# A helical minibinder against the copper chaperone PCu(A)C

The starting design was an 88-residue, three-helix minibinder set against the copper chaperone PCu(A)C from Xanthomonadales. All structures and effects on binding described here were computed rather than measured.

Target sequence: MTKQWWLAVAGAFAMPAFACDELTVADAWVRLAPPTAPVMAGYLTLANTGKDAVTVRGGSSADFERVELHNMTHENGVMQMRKLDAIDVPPGGEVALAPGGMHLMLIGPKHSFAAGDQIEIVLQVCDGQQQTVSLPVREAAPAAADEHSQHSP

Starting design: NPLSEEELYEMLSKEFEEQAEKQKKMARKYLKRKGLPDTPEAIEELFQDLQEYQLMLFNVYVEKMGLSPEMPKELHKQMQAFLEMFLQ

Structure prediction before any mutation:
Amino acid sequence: MTKQWWLAVAGAFAMPAFACDELTVADAWVRLAPPTAPVMAGYLTLANTGKDAVTVRGGSSADFERVELHNMTHENGVMQMRKLDAIDVPPGGEVALAPGGMHLMLIGPKHSFAAGDQIEIVLQVCDGQQQTVSLPVREAAPAAADEHSQHSP
Amino acid sequence: NPLSEEELYEMLSKEFEEQAEKQKKMARKYLKRKGLPDTPEAIEELFQDLQEYQLMLFNVYVEKMGLSPEMPKELHKQMQAFLEMFLQ
């Protein structure tokens, strides 16, 4: 009991003990876009290992004017894109932000990027808490490979 | 007579359908240039990526310049830049 508690305090609890510290992020990347692009797409998977729902309400980045959560939908045969106020990750569940669905809308890039560059995004989680994610920039049609292996915790 | 946001999405969807064969042809060229499989599934996946980016551009440009005739021109300009980057 005490050994496992001490290891949790030394490793997992080096972060503040928030209700939201059971949210993890995997498979994060940003799609490469031309230098003139007014917007870029970010993707990731949100996993909640806890017993309470976790809410993600948006984010920010030093590299962009703003960061929004969006979803691509089909309504009455028409494709639309709508801003989300929040993404709820159910207890023990996952939510994928992936091409063709939900995504991070990275609006107003302040400079250009190259493949392999790292973008930091600060997610707003729960009630005023934050989680920083580092996302590599990748080309639009990568091979089906484990390109996240270098950053997979 | 200004167009509603829903009417603009309908126009965008119709224009996208009209350009679908051209965009799938460009998707195939990209896959071949990168030495990637140009299977129907890979072409469809990249085509869906193009659709997503087009909707992202629409969203940004509607906010920036409103519902105006100039918006489709800026959207197409950025779509061309996107395609040319990956066809280089």
């Amino acid at each position: 009991m005490t050994k496992q508690w001490w290891l949790a305090v030394a490793g997992a609890f080096a972060m503040p003990a928030f209700a939201c510290d059971e949210l993890t992020v995997a498979d994060a990347w940003v799609r490469l876009a031309p230098p003139t692009a007014p917007v870029m797409a970010g993707y990731l998977t949100l996993a909640n290992t806890g017993k309470d729902a976790v809410t993600v309400r948006g984010g920010s980045s030093a590299d962009f004017e703003r960061v929004e959560l969006h979803n691509m939908t089909h309504e009455n045969g028409v494709m639309q894109m709508r801003k989300l106020d929040a993404i709820d990750v159910p207890p023990g569940g996952e939510v994928a932000l992936a091409p063709g669905g939900m995504h991070l809308m990275l609006i107003g890039p302040k400079h250009s990027f190259a493949a392999g560059d790292q973008i930091e995004i600060v997610l707003q989680v729960c009630d005023g808490q934050q989680q920083t994610v580092s996302l590599p920039v990748r080309e639009a049609a990568p091979a089906a490979a484990d390109e996240h292996s270098q950053h997979s915790p | 007579n200004p167009l509603s946001e829903e009417e603009l999405y309908e126009m965008l969807s119709k224009e996208f359908e009209e350009q679908a064969e051209k965009q799938k042809k460009m998707a195939r060229k990209y896959l071949k240039r990168k030495g990637l499989p140009d299977t129907p599934e890979a072409i469809e996946e990249l085509f869906q990526d193009l659709q997503e980016y087009q909707l992202m551009l629409f969203n940004v440009y509607v906010e920036k310049m409103g519902l105006s005739p100039e918006m489709p021109k800026e959207l197409h300009k950025q779509m061309q830049a996107f395609l040319e980057m990956f066809l280089q």

Helix 2 lay across the target's strands, where binder Leu55 and Met56 met a hydrophobic patch that included target Met72, Met79, Met81 and Met105. Helix 3 followed the target loop from Leu32 to Pro38. Below, residues belong to the binder unless marked as the target's.

## Helix 2 and the methionine patch

Trial 1 introduced aspartate 49 to serine and glutamate 63 to methionine, and the result was no appreciable shift in predicted binding. Asp49 had formed a salt bridge with target Arg31, and Glu63 with target Arg66. Both bridges disappeared, while Asn59 gained a hydrogen bond to the backbone of target Met81. The bridges seemed dispensable, but the starting design remained the current lead.

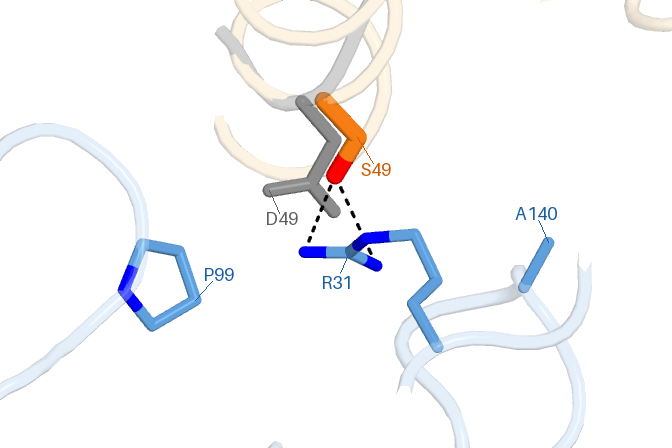
Aspartate 49 to serine near target Arg31, Pro99 and Ala140, with the old side chain gray, the new one orange and target residues blue. Here and below, any dashes link polar atoms that lie close in one sampled model; only those that persist from model to model count as bonds in the text.

In trial 2, the variant with glutamate 52 to arginine and leucine 55 to arginine behaved in the model as a severely compromised binder. Glu52 had hydrogen-bonded to target Tyr43 and the backbone of target Gly100, and Leu55 had nestled among the methionines. The variant could not be placed reliably, plausibly because long, positively charged side chains suited this largely nonpolar surface poorly.

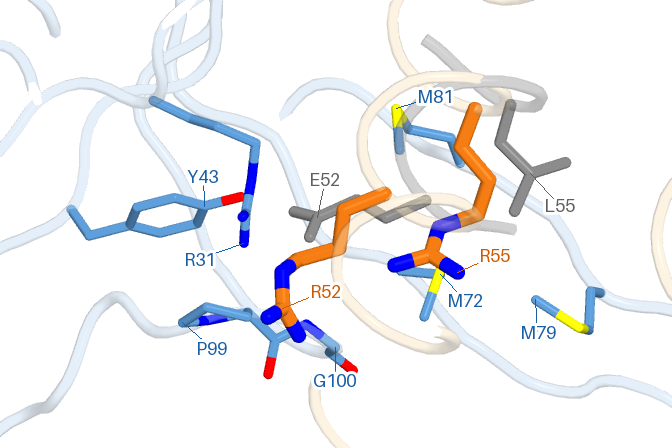
Glutamate 52 and leucine 55 to arginine, laid onto the earlier pose beside target Tyr43, Met72, Met79 and Met81.

Trial 3 examined glutamate 52 to tryptophan with leucine 55 to phenylalanine. Predicted binding was diminished. Both rings reached the target, but Trp52 lacked the glutamate's hydrogen bonds, and Phe55 lost the leucine's contact with target Met72. Neighboring Gln51 and Met56 also lost contacts, suggesting that the added bulk disturbed the seating of the helix.

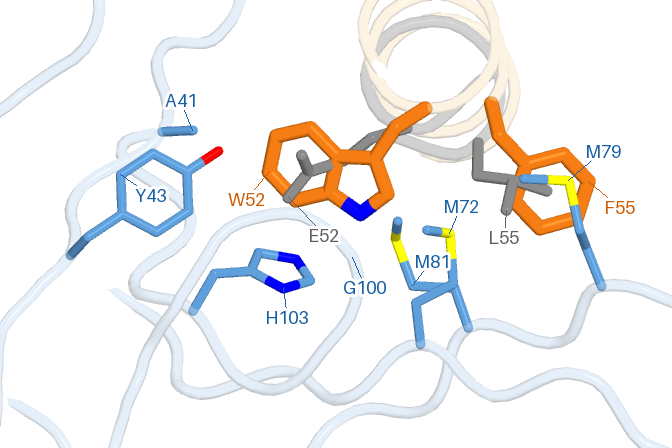
Glutamate 52 to tryptophan and leucine 55 to phenylalanine, with target Tyr43, Met72, Met79, Met81 and His103.

With leucine 55 to isoleucine and phenylalanine 82 to aspartate, in trial 4, computed binding held steady. Ile55 met the same methionines as leucine, consistent with their similar size and chemistry. Phe82 had rested against target Arg31 and Pro34, whereas Asp82 only grazed the loop, and Gln78 lost its hydrogen bonds to target Thr36. New contacts with target Val78, Ala140 and Pro142 may have compensated. Neither replacement was kept.

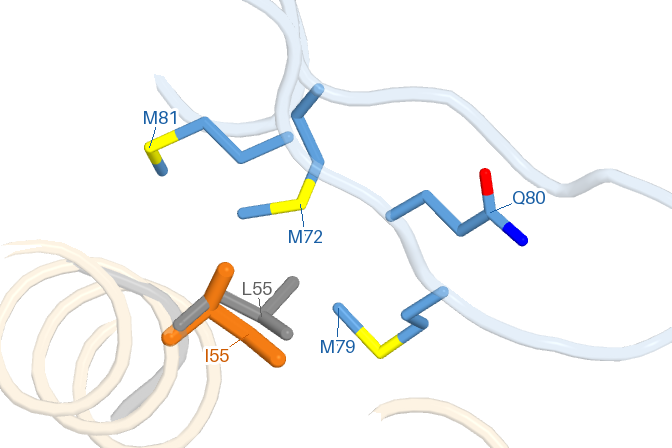
Leucine 55 to isoleucine among target Met72, Met79, Gln80 and Met81.

The trial 5 variant, serine 13 to phenylalanine with glutamine 51 to tryptophan, appeared a far weaker binder when modelled with the target. Ser13 had skimmed target Val78, and Gln51 had leaned on target Met79. There may have been too little room for large rings, but no dependable arrangement emerged to confirm this.

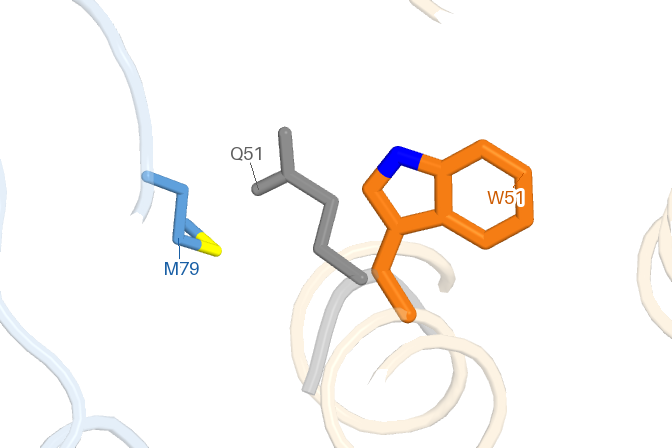
Glutamine 51 to tryptophan beside target Met79.

## The Pro34 loop and the target's C-terminal region

Trial 6 introduced alanine 42 to methionine and alanine 81 to glutamate, and the result was an improvement in predicted binding. Position 42 had no consistent partner before or after, and Glu81 touched target Pro34 as alanine had, so local contacts did not explain the gain. The binder shifted, however: Tyr30 hydrogen-bonded to the backbone of target Pro142, Leu36 reached target Ala144, and Phe86 reached target Ala141. This wider footprint may have helped. The variant became the current lead.

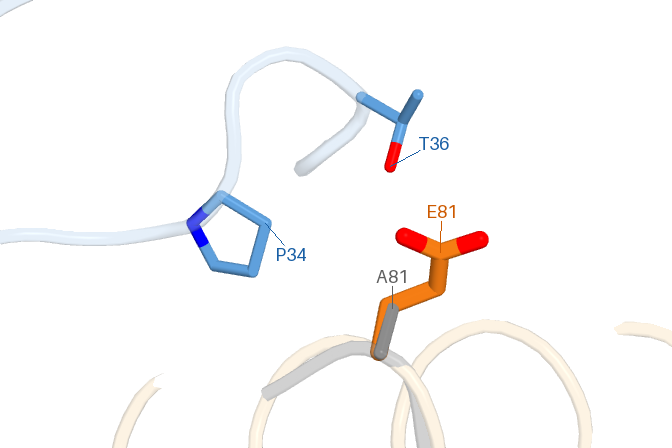
Alanine 81 to glutamate beside target Pro34 and Thr36.

In trial 7, the variant with leucine 46 to isoleucine and proline 72 to methionine behaved computationally as an improved binder. Ile46 retained leucine's contact with target Pro142, which Phe86 now also reached. Binder position 72 had no lasting target contact in either form. Removing a proline might have favored helix 3, but neither replacement was tested alone. Both passed into the current lead.

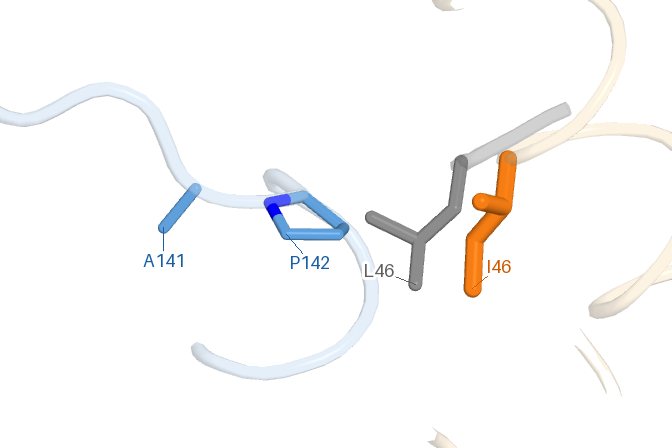
Leucine 46 to isoleucine beside target Ala141 and Pro142.

Trial 8 examined phenylalanine 82 to valine with methionine 85 to glutamine. Modelled binding was reduced. Val82 lost target Arg31, and Gln85 kept only Pro34 of a target surface that had also included Leu32, Ala33 and Ala140. Phe86 parted from target Ala141 and Pro142. Since trial 4 had tolerated losing Phe82, the loss of nonpolar Met85 was the likelier cause, although the backgrounds differed.

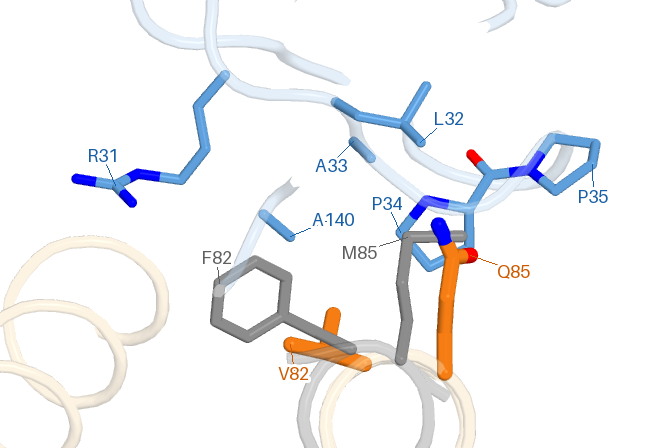
Phenylalanine 82 to valine and methionine 85 to glutamine, with target Arg31 through Pro35 and Ala140.

## The central helix and its flanks

With glutamine 48 to serine and leucine 55 to proline, in trial 9, predicted binding weakened sharply. Gln48 had made only glancing contact, and Ser48 made none that persisted. Pro55 kept target Met72 but gave up target Met79 and Met81, and the binder moved. Proline lacks the backbone NH needed for helical hydrogen bonding, so it probably distorted the helix as well as shrinking its hydrophobic face.

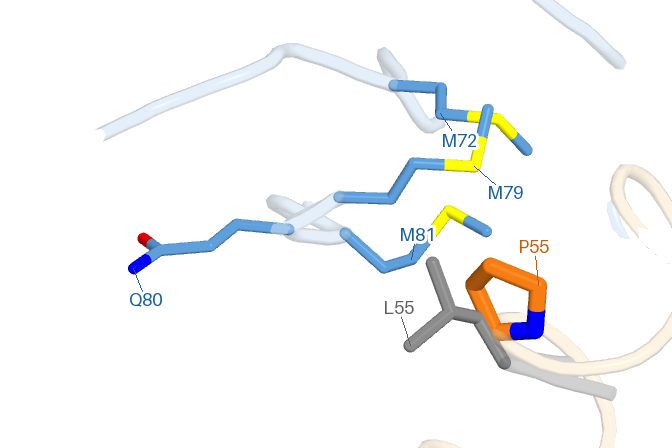
Leucine 55 to proline, with target Met72, Met79, Gln80 and Met81.

The trial 10 variant, aspartate 49 to tyrosine with leucine 57 to phenylalanine, seemed a much weaker binder in the modelled complex. Tyr49 still touched target Arg31, without the salt bridge, and Phe57 spread from target Pro38 onto target Ala37 and Val39. Meanwhile Tyr53 lost its hold on target Val39, and Glu52 no longer lay against target Tyr43. Trial 1 had tolerated losing this bridge, so crowding was the more plausible explanation.

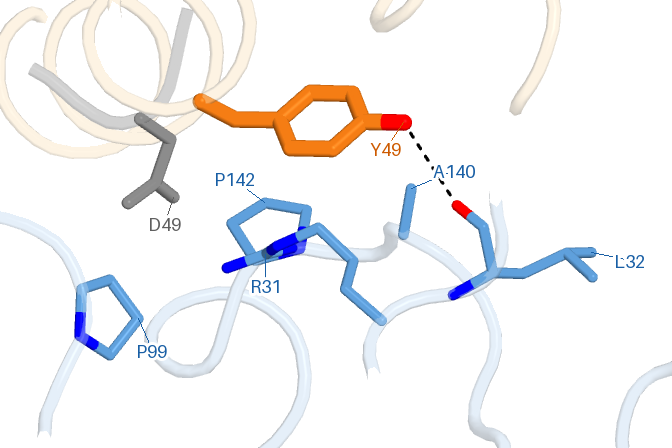
Aspartate 49 to tyrosine near target Arg31, Ala140 and Pro142.

Trial 11 introduced tyrosine 61 to tryptophan and glutamate 63 to glutamine, and the result was no real change in expected binding. Trp61 covered target Pro38 as tyrosine had. Gln63 gave up the bridge to target Arg66, again at no evident cost, though new hydrogen bonds from Tyr9 and Gln48 to the target backbone may have offset it. The current lead stood.

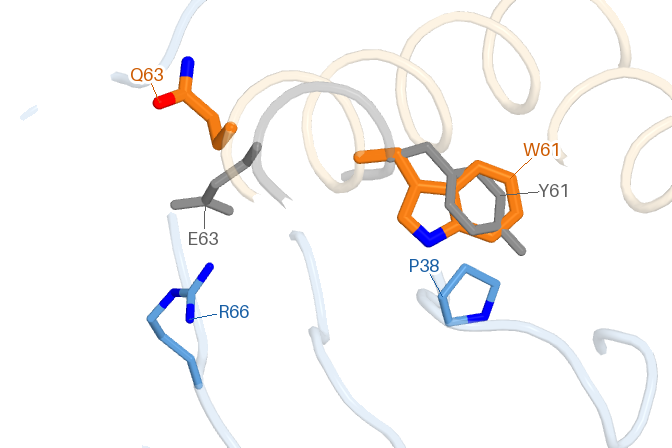
Tyrosine 61 to tryptophan and glutamate 63 to glutamine, with target Pro38 and Arg66.

In trial 12, the variant with methionine 56 to valine and glutamine 78 to tryptophan behaved in prediction as a badly compromised binder. Met56 had reached among target Val39, Met40, Ala41, Met81 and Met105, while Gln78 had hydrogen-bonded to target Thr36. The variant's position on the target was uncertain. Short, branched valine probably could not fill methionine's space, nor tryptophan reproduce glutamine's bonds, and either might have been responsible.

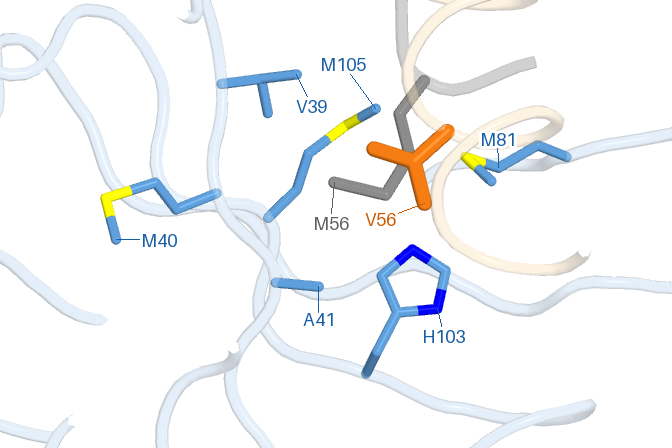
Methionine 56 to valine, with target Val39, Met40, Ala41, Met81 and Met105.

## Aromatic contacts and the rim

Trial 13 examined tyrosine 53 to leucine with phenylalanine 86 to leucine. Computed binding was diminished. Tyr53 had lain against target Val39 and hydrogen-bonded to its backbone, while Phe86 had spanned target Arg31 and Ala140 through Pro142. Neither leucine held a stable contact, suggesting that hydrophobicity without a ring's reach was insufficient at one or both sites.

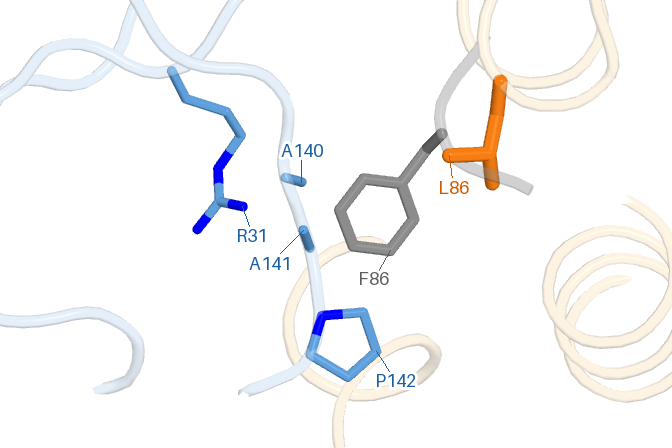
Phenylalanine 86 to leucine, with target Arg31, Ala140, Ala141 and Pro142.

With tyrosine 53 to phenylalanine and histidine 76 to glutamine, in trial 14, predicted binding stayed about level. Phe53 lost the hydrogen bond but found target Ala33 and Pro34, and position 76 remained without a regular partner. The tyrosine hydroxyl thus appeared optional when a ring remained. The current lead was unchanged.

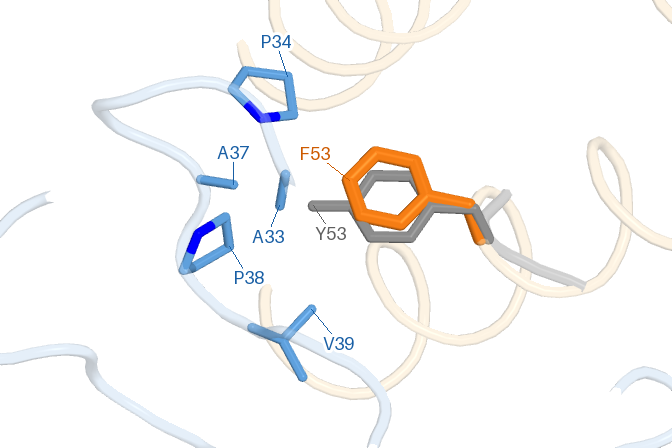
Tyrosine 53 to phenylalanine near target Ala33, Pro34 and Val39.

The trial 15 variant, methionine 42 to asparagine with glutamine 48 to phenylalanine, appeared a weaker binder when modelled. In the current lead, Met42 had come to rest against target Ala144 and His148, contacts that the shorter, polar asparagine lost. Leu36 and Phe86 also lost contacts in that region, and Phe48 found no firm partner. A looser hold on the target's C-terminal region was a reasonable explanation, although Phe48 may have contributed.

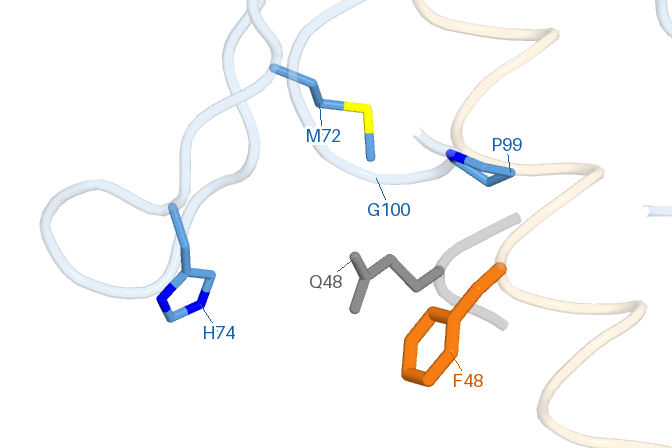
Glutamine 48 to phenylalanine near target Met72, His74, Pro99 and Gly100.

## The whole interface

The best design came from trial 7. It carried alanine 42 to methionine, leucine 46 to isoleucine, proline 72 to methionine and alanine 81 to glutamate, and was predicted to bind better than the start, through a confidently modelled interface.

Final design: NPLSEEELYEMLSKEFEEQAEKQKKMARKYLKRKGLPDTPEMIEEIFQDLQEYQLMLFNVYVEKMGLSPEMMKELHKQMQEFLEMFLQ

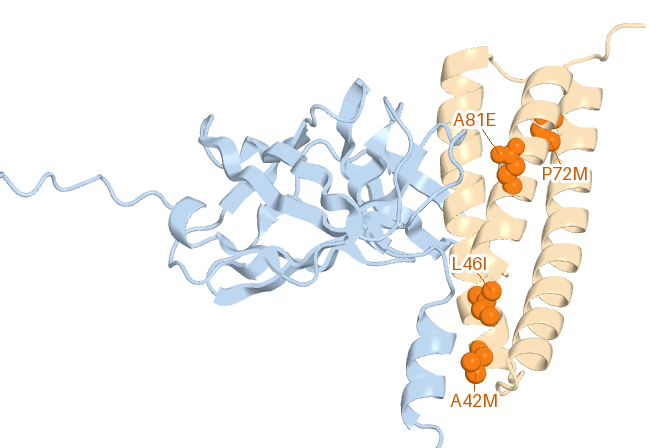
The final complex, with the target pale blue, the binder pale orange and side chains that differ from the start as orange spheres.

The predictions favored an unbroken helix 2 with leucine or isoleucine at 55 and methionine at 56 against the methionine patch, supported by hydrogen bonds from Glu52 and Gln78. They also favored aromatic rings at 53 and 86, a long nonpolar side chain at 85, and hydrophobic contact with the target's C-terminal region from positions 42, 46 and 86. The salt bridges at 49 and 63 appeared optional.

Because replacements came in pairs, these assignments remained inferences. On that basis, the predictions argued against arginine or large rings at 52 and 55, proline at 55, shorter side chains at 42, 56, 85 and 86, and added aromatic bulk at 13, 48, 49, 51, 57 and 78.